An antibody Fv against sporulation initiation phosphotransferase F

A loop tyrosine marks this site on the bacterial protein sporulation initiation phosphotransferase F. Its neighbours include a loop arginine and helices that mix aliphatic and polar side chains.

Target sequence: MADKKVLIVDDEENIRLLYKDAFEEDGYKVAISDGSEPILEVLDRESPDVVVLDIRLNQKLTGLDLLQDIRTTNSTLPVILSTAYDSFQHDMKSIAADCYVVKSVDLTELKAKVASFFE

Starting Fv: VH: QVQLVQSGAEVKKPGSSVKVSCKASGYTGTSLFISWVRQAPGQGLEYLGIIWLFFGKANYNEKFKGRVTITADKSTSTAYMELSSLRSEDTAVYYCARVPLFATSDENGIYVWGQGTMVTVSS VL: DVVMTQSPLSLPVTLGQPASISCRSSQSLVDSEGYNYLYWFQQRPGQSPRRLIYEASNLDSGVPDRFSGSGSGTDFTLKISRVEAEDVGVYYCMQAFTLTQTFGQGTKLEIK

Predicted starting complex, target first:
Amino acid sequence: MADKKVLIVDDEENIRLLYKDAFEEDGYKVAISDGSEPILEVLDRESPDVVVLDIRLNQKLTGLDLLQDIRTTNSTLPVILSTAYDSFQHDMKSIAADCYVVKSVDLTELKAKVASFFE
Amino acid sequence: QVQLVQSGAEVKKPGSSVKVSCKASGYTGTSLFISWVRQAPGQGLEYLGIIWLFFGKANYNEKFKGRVTITADKSTSTAYMELSSLRSEDTAVYYCARVPLFATSDENGIYVWGQGTMVTVSS
Amino acid sequence: DVVMTQSPLSLPVTLGQPASISCRSSQSLVDSEGYNYLYWFQQRPGQSPRRLIYEASNLDSGVPDRFSGSGSGTDFTLKISRVEAEDVGVYYCMQAFTLTQTFGQGTKLEIK
């Protein structure tokens, strides 16, 4: 946990701030992105140990597009999809990402998923 | 201009298999999900399954699990649907469609259908 | 599976008059951000389906503005303000909230 870095990719400032504060409180280093910068450039600069990736980012871009980009160069970087679709979990969560979490202000599940990659 | 072009009509005997192809073109840098839907004569639309073409991972309607296999070749942007142990009630037009699972990109959120492939199963 | 129920199943309409088709889902199709995963398709005789409406209310490119979609959650409506001869066909609603996508039974629109 010490020296581990979480990258938060979400187009909503309130979500980025909420997650940043919560993960810093748990002892992580945190980088943030609103999805406007090319994801591979962000990864090169920030070198995160895990990515929390919002599926719905803006009108031009989805988190699935970013996940495809990440997987062209890095098959092992843990990626957690943050999704608004409750029923989506059973069908898609393990196909290309390490897990997914229903997006919420309750961070209990998300924190547990992130921690699981560092045990 | 997203386009889906399917393979041609097929006539099959009961107990055999059919494999229908669906080639996608005109896509620009986005996630490509291809679903398969069939329509028996005079009937409505029935979902068979879906594939995330880039990763080759498929999900199936449980009703058809065990008889349907959906695969993909990302180098040619082509999805395939194979239906085994064919019966006369499998006679239908089989469609592929590009599916916008996440409606977060307007230009890439378009649901596009292939032209359909008639599969006739007769003894 | 999410069950989609259309009403009516047969819709004879006088040319130039309005038409309305209802679609109900067995569960909510709206996500936590307010997007509805409900689509309307038109299938003309002998053709593959064509999308008319995406996300419950957005008109697809090239679809005449006499078509409109409304509704949220479980209850949705497709309206045609003035039916034209080219509108003959079967209309389907479809949910894409789950990966096992499901369709309504279809509504056959005919000109009287």

Numbering is sequential along each chain and follows no antibody scheme. All structures and binding effects described here come from computation, and none has been measured. Each mutant is made from, and compared with, the best design so far, called the incumbent.

1. Heavy-chain p.Ser31Gly/p.Phe33Ser alters CDR-H1, where the serine hydrogen-bonds to target Asp65 and Gln68 and the phenylalanine rests against target Leu64 and Met92. The pair is predicted to impair binding severely. The mutant cannot be placed reliably on the target; losing a hydroxyl and a hydrophobic ring together is a plausible cause.

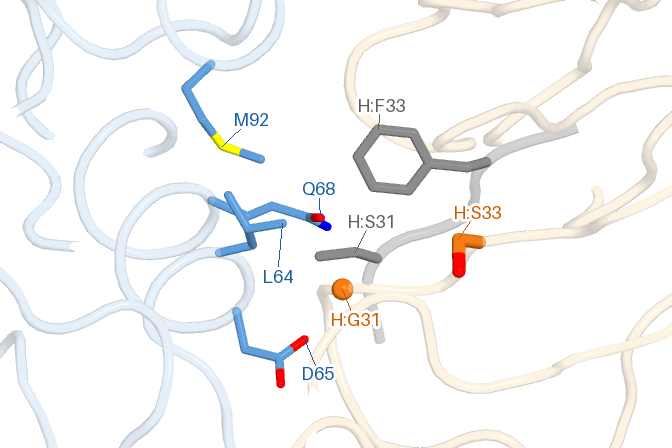
Heavy-chain p.Ser31Gly/p.Phe33Ser, with old side chains gray, new ones orange, and target Leu64, Asp65, Gln68 and Met92 blue. Each close-up shows one of several predicted models, with close polar atoms joined by dashes; only those that persist from model to model count as bonds in the text.

2. Heavy-chain p.Phe54Ile accompanies light-chain p.Asp31Ser. The phenylalanine lies against target Gln68 and Thr72, while the aspartate forms a salt bridge with target Arg56 and touches Ala84 and Tyr85. A much weaker binder is expected. Its position is uncertain, but the loss of a flat ring, a negative charge or both may be responsible.

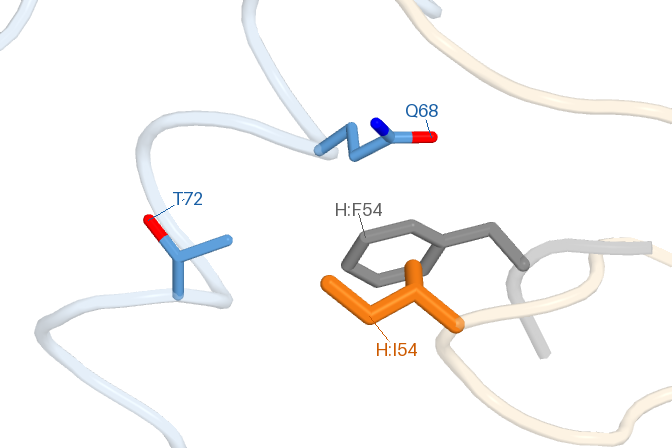
Heavy-chain p.Phe54Ile beside target Gln68 and Thr72.

3. Heavy-chain p.Phe55Trp and light-chain p.Leu99Ile replace a ring that contacts target Gln68, Arg71 and Ala96 and a leucine that meets target Asp91. The modelled interaction gets far weaker, and no dependable arrangement emerges. Both substitutions preserve hydrophobic character, which suggests that size or shape matters at one position or both.

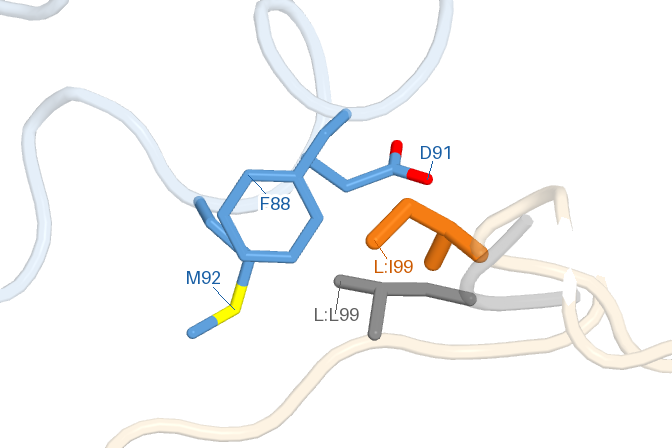
Light-chain p.Leu99Ile, overlaid on the earlier pose, with target Phe88, Asp91 and Met92.

4. Heavy-chain p.Ser31Gly/p.Leu101Arg changes the serine bonded to target Asp65 and Gln68, along with a CDR-H3 leucine that has no persistent target contact. Predicted binding falls sharply. The new contacts are unresolved, though glycine may loosen CDR-H1, and arginine may bring charge too near a hydrophobic surface.

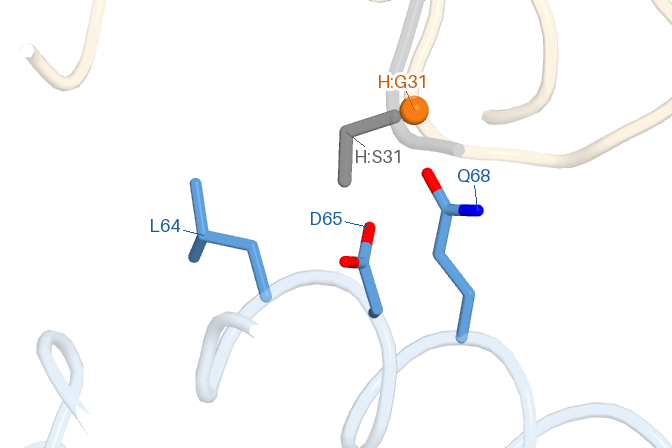
Heavy-chain p.Ser31Gly, overlaid on the earlier pose, with target Leu64, Asp65 and Gln68.

5. Heavy-chain p.Phe54Met is paired with light-chain p.Leu99Ile, exchanging the ring beside target Gln68 and Thr72 and the leucine beside target Asp91. This mutant is expected to be a weaker binder, and its placement is doubtful. Flexible methionine may substitute poorly for a rigid ring, or isoleucine's branch near the backbone may fit badly.

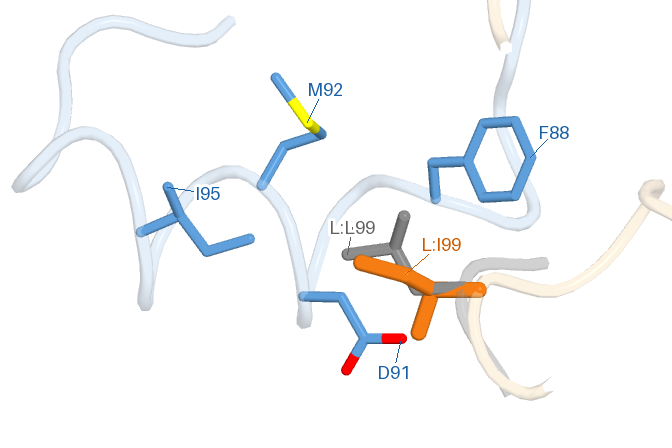
Light-chain p.Leu99Ile near target Phe88, Asp91, Met92 and Ile95.

6. In heavy-chain p.Trp52Thr/p.Thr104Gln, the outgoing tryptophan nestles among target Leu64, Leu67, Ile95 and Ala96 and hydrogen-bonds to Gln68. The outgoing threonine only grazes target Arg56 and Gln59. The substitutions are predicted to impair binding greatly. No trustworthy complex results; the missing indole, which combines a broad nonpolar face with a hydrogen-bond donor, is a possible cause but is not tested alone.

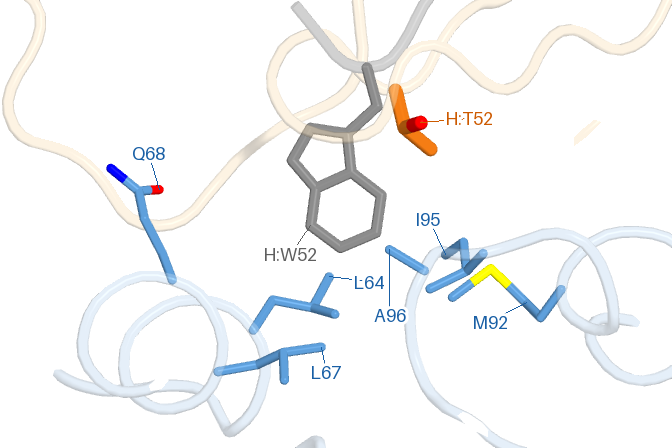
Heavy-chain p.Trp52Thr among target Leu64, Leu67, Gln68, Ile95 and Ala96.

7. Light-chain p.Glu33Asp/p.Leu99Arg shortens a glutamate that pairs with target Arg56 and Lys103 near the like-charged Glu12, and replaces the leucine at target Asp91. The modelled interaction gets weaker, with no settled geometry. Aspartate may fall short of its partners, and offering arginine to a nearby acid does not guarantee a salt bridge.

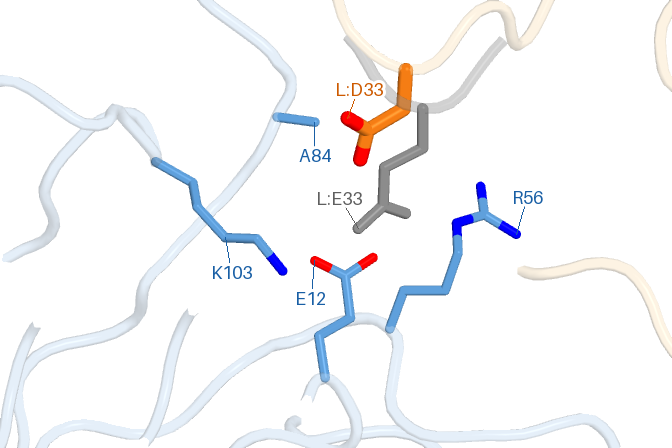
Light-chain p.Glu33Asp, overlaid on the earlier pose, with target Glu12, Arg56 and Lys103.

8. Heavy-chain p.Phe54Thr/p.Asn59Tyr removes the CDR-H2 ring against target Gln68 and Thr72 and adds one where asparagine brushes target Asp91. Much weaker binding is predicted. The model leaves the contacts undetermined, but threonine probably covers less of the helix, and tyrosine could crowd its surroundings.

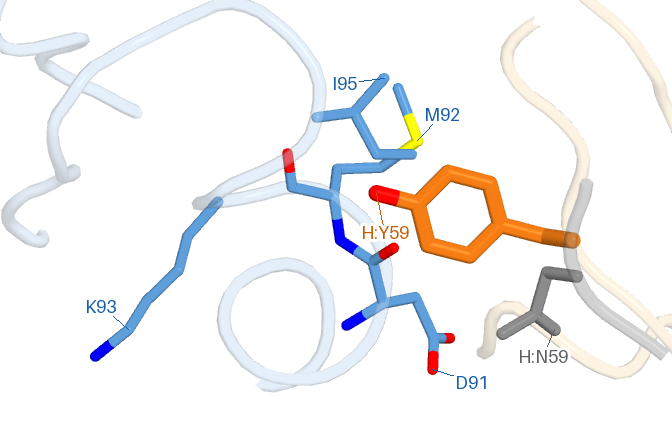
Heavy-chain p.Asn59Tyr, overlaid on the earlier pose, with target Asp91, Met92, Lys93 and Ile95.

9. Heavy-chain p.Leu53Val/p.Phe102Gly trims a leucine with no lasting target contact and removes a ring lying against target Ile55, Leu64 and Tyr85. The pair is predicted to improve binding, and this mutant becomes the incumbent. Glycine only skims target Ile55, Arg56 and Thr62. Target Arg56 trades its salt bridges with light-chain Asp31 and Glu33 for one with light-chain Glu55, and heavy-chain Ser31 settles against target Asp65. This rearrangement may outweigh the lost ring, although neither substitution can be credited separately.

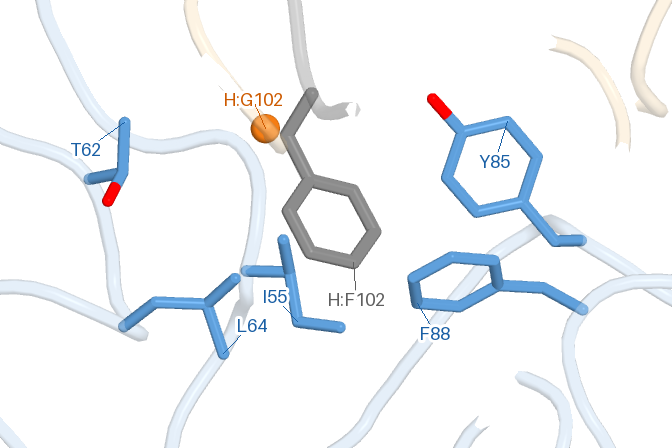
Heavy-chain p.Phe102Gly with target Ile55, Thr62, Leu64 and Tyr85.

10. Heavy-chain p.Thr104Val and light-chain p.Phe97Tyr alter a threonine now resting on target Arg56 and a CDR-L3 ring against target Tyr85. The modelled interaction becomes much weaker. With no reliable structure for the mutant, the contacts do not explain why such modest changes cost so much.

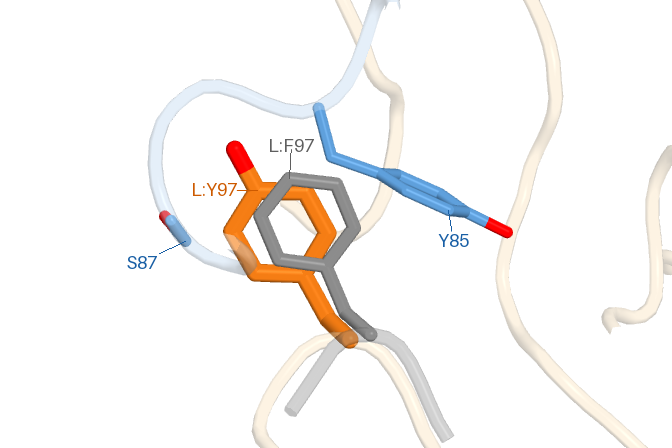
Light-chain p.Phe97Tyr, overlaid on the earlier pose, with target Tyr85 and Ser87.

11. Heavy-chain p.Gly102Phe/p.Thr104Val replaces the glycine that skims target Ile55, Arg56 and Thr62 and the threonine on target Arg56. The mutant is expected to be a stronger binder and takes over as incumbent. The restored ring meets target Ile55, Arg56, Leu64 and Tyr85, while valine makes no regular contact. Heavy-chain Leu101 now reaches target Leu64, and light-chain Ala96 gains a backbone hydrogen bond to target Tyr85. Fuller burial of the hydrophobic patch is a likely reason.

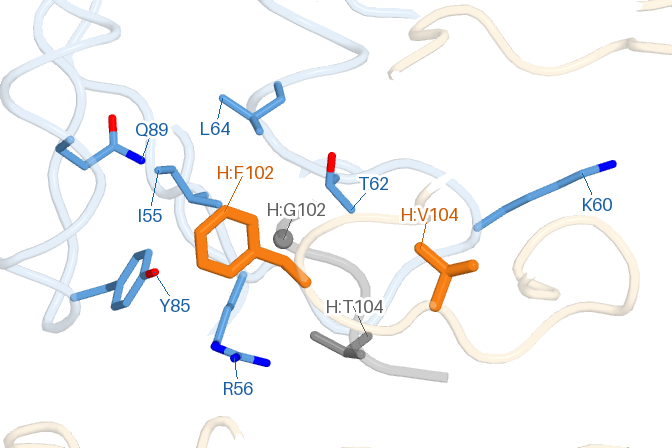
Heavy-chain p.Gly102Phe/p.Thr104Val with target Ile55, Arg56, Leu64 and Tyr85.

12. Light-chain p.Ala96Gln/p.Phe97Tyr changes neighbours that both make backbone hydrogen bonds to target Tyr85. The phenylalanine makes another to target Ser87 and lies against both residues. Predicted binding improves, and both substitutions are carried forward. The bonds to target Tyr85 persist and that to Ser87 lapses, while the new tyrosine bonds to target Asp86 and light-chain Leu99 gains a backbone bond to target Asp91. CDR-L3 may be better seated as a whole.

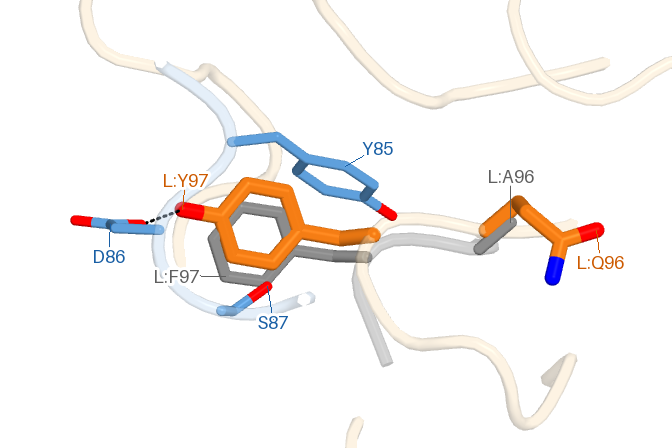
Light-chain p.Ala96Gln/p.Phe97Tyr beside target Tyr85, Asp86 and Ser87.

13. Heavy-chain p.Leu101Gln/p.Phe102Ala exchanges the leucine on target Leu64 and the ring among target Ile55, Leu64, Tyr85 and Phe88. A far weaker binder is expected. The Fv sits differently, with glutamine just reaching target Met92 and Lys93 and alanine finding no steady partner. Since an earlier mutant tolerates losing the ring, the trouble may lie in giving up both hydrophobic side chains at once.

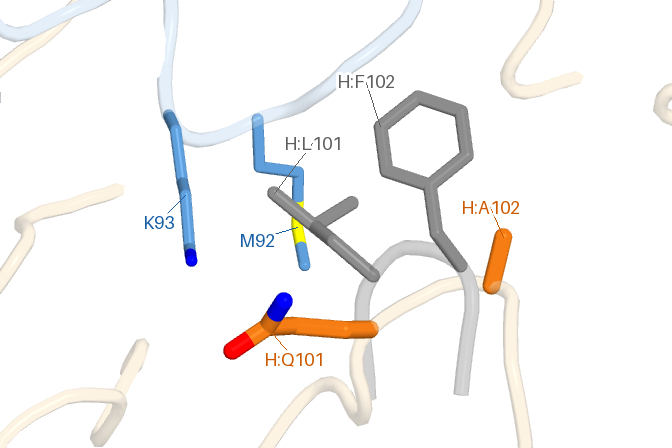
Heavy-chain p.Leu101Gln/p.Phe102Ala, with the old binder overlaid on the new pose, near target Met92 and Lys93.

14. Heavy-chain p.Ser31Tyr/p.Asn59His puts rings in place of a serine hydrogen-bonded to target Asp65 and an asparagine now bonded to target Ser94. The pair is predicted to impair binding heavily. Tyrosine keeps the backbone bond and touches target Thr62 and Leu64, but the side-chain bond to Asp65 disappears. Histidine merely brushes target Asp91, Ser94 and Ile95, and heavy-chain Leu101 leaves target Leu64. Added bulk seems a poor exchange for well-placed polar groups.

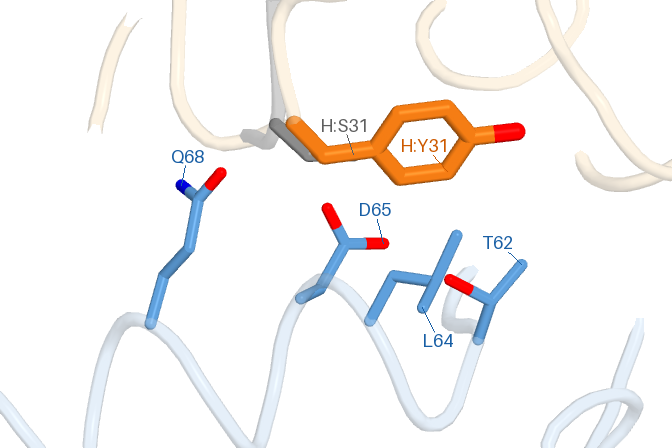
Heavy-chain p.Ser31Tyr with target Thr62, Leu64, Asp65 and Gln68.

15. Heavy-chain p.Leu101Gly comes with light-chain p.Leu99Arg. The first leucine contacts target Leu64; the second lies against target Asp91 and Ile95, with a backbone bond to the aspartate. The modelled interaction weakens greatly, leaving no credible placement. Lost nonpolar contact on either chain could account for this.

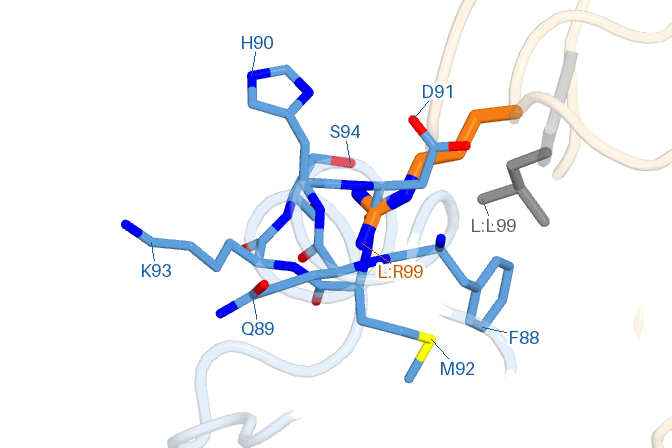
Light-chain p.Leu99Arg, overlaid on the earlier pose, with target Phe88, Asp91, Met92 and Ser94.

16. Heavy-chain p.Phe54Ser/p.Lys57Met replaces the ring spanning target Gln68, Arg71 and Thr72 and the lysine alongside target Ile95. Binding is predicted to weaken. Serine hydrogen-bonds to target Gln68, and methionine touches target Met92 and Ile95. Some packing appears elsewhere, but heavy-chain Asn59 and light-chain Ser32 lose their respective bonds to target Ser94 and Ala84, and the light-chain Tyr97 ring leaves target Tyr85. The gains apparently fail to repay these losses and the reduced cover of the helix.

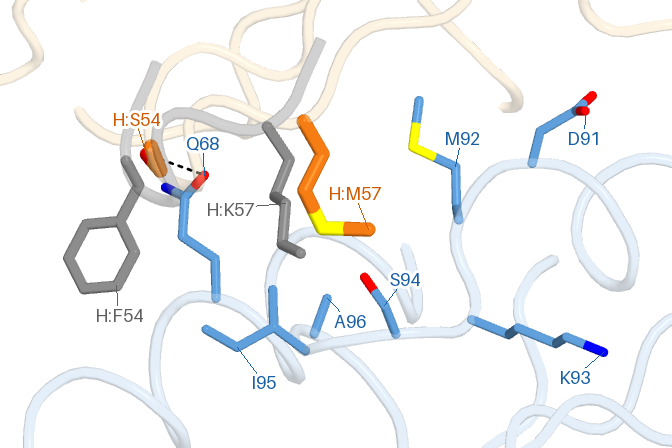
Heavy-chain p.Phe54Ser/p.Lys57Met with target Gln68, Met92, Ser94 and Ile95.

17. Heavy-chain p.Leu32Ile and light-chain p.Tyr97Phe reshape a leucine that grazes target Gln68 and remove the hydroxyl bonded to target Asp86. Predicted binding is essentially unchanged, so the incumbent stays. Isoleucine makes the same marginal contact, and phenylalanine still lies against target Tyr85 and Ser87. The lost hydrogen bond probably contributes little, unless the other substitution compensates.

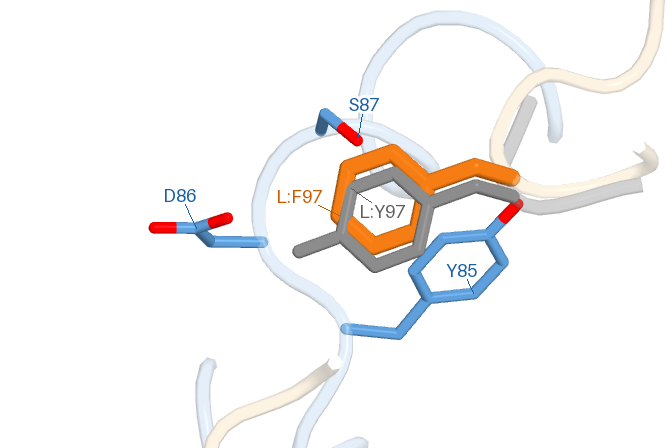
Light-chain p.Tyr97Phe beside target Tyr85, Asp86 and Ser87.

The best design overall is mutant 12, which is predicted to bind far more strongly than the starting Fv. It carries heavy-chain p.Leu53Val/p.Thr104Val and light-chain p.Ala96Gln/p.Phe97Tyr, with heavy-chain Phe102 restored.

Final Fv: VH: QVQLVQSGAEVKKPGSSVKVSCKASGYTGTSLFISWVRQAPGQGLEYLGIIWVFFGKANYNEKFKGRVTITADKSTSTAYMELSSLRSEDTAVYYCARVPLFAVSDENGIYVWGQGTMVTVSS VL: DVVMTQSPLSLPVTLGQPASISCRSSQSLVDSEGYNYLYWFQQRPGQSPRRLIYEASNLDSGVPDRFSGSGSGTDFTLKISRVEAEDVGVYYCMQQYTLTQTFGQGTKLEIK

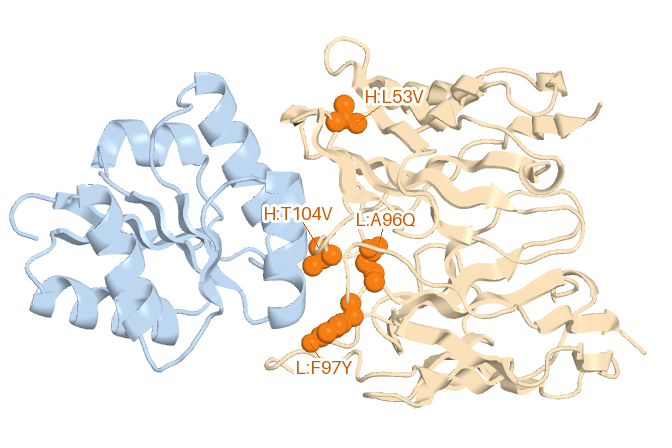
The whole final complex, with the target pale blue, the binder pale orange and side chains that differ from the start as orange spheres.

The predictions favor a hydrophobic centre built around target Leu64. Heavy-chain Phe33, Trp52, Leu101 and Phe102 converge there, the tryptophan also bonding to target Gln68, while heavy-chain Phe54 and Phe55 extend aromatic cover toward target Arg71 and Thr72. At the rim, small polar side chains are preferred: heavy-chain Ser31 for target Asp65 and heavy-chain Asn59 for target Ser94.

Target Tyr85 is best served in the models by light-chain Tyr37, backbone hydrogen bonds from CDR-L3, and either tyrosine or phenylalanine at light-chain position 97. Leucine suits light-chain position 99, beside target Asp91 and Ile95. The target's basic residues find acidic partners: Arg56 with light-chain Glu55, Lys103 with light-chain Glu33, and Lys60 with heavy-chain Glu107.

These preferences are inferred from paired substitutions and depend on context, since the pair that sharply lowers predicted binding in mutant 10 is present in the final design. Within those limits, the predictions favor keeping the CDR-H2 rings, avoiding glycine or tyrosine at heavy-chain position 31 and isoleucine or arginine at light-chain position 99, and not stripping the hydrophobic side chains from heavy-chain positions 101 and 102 together.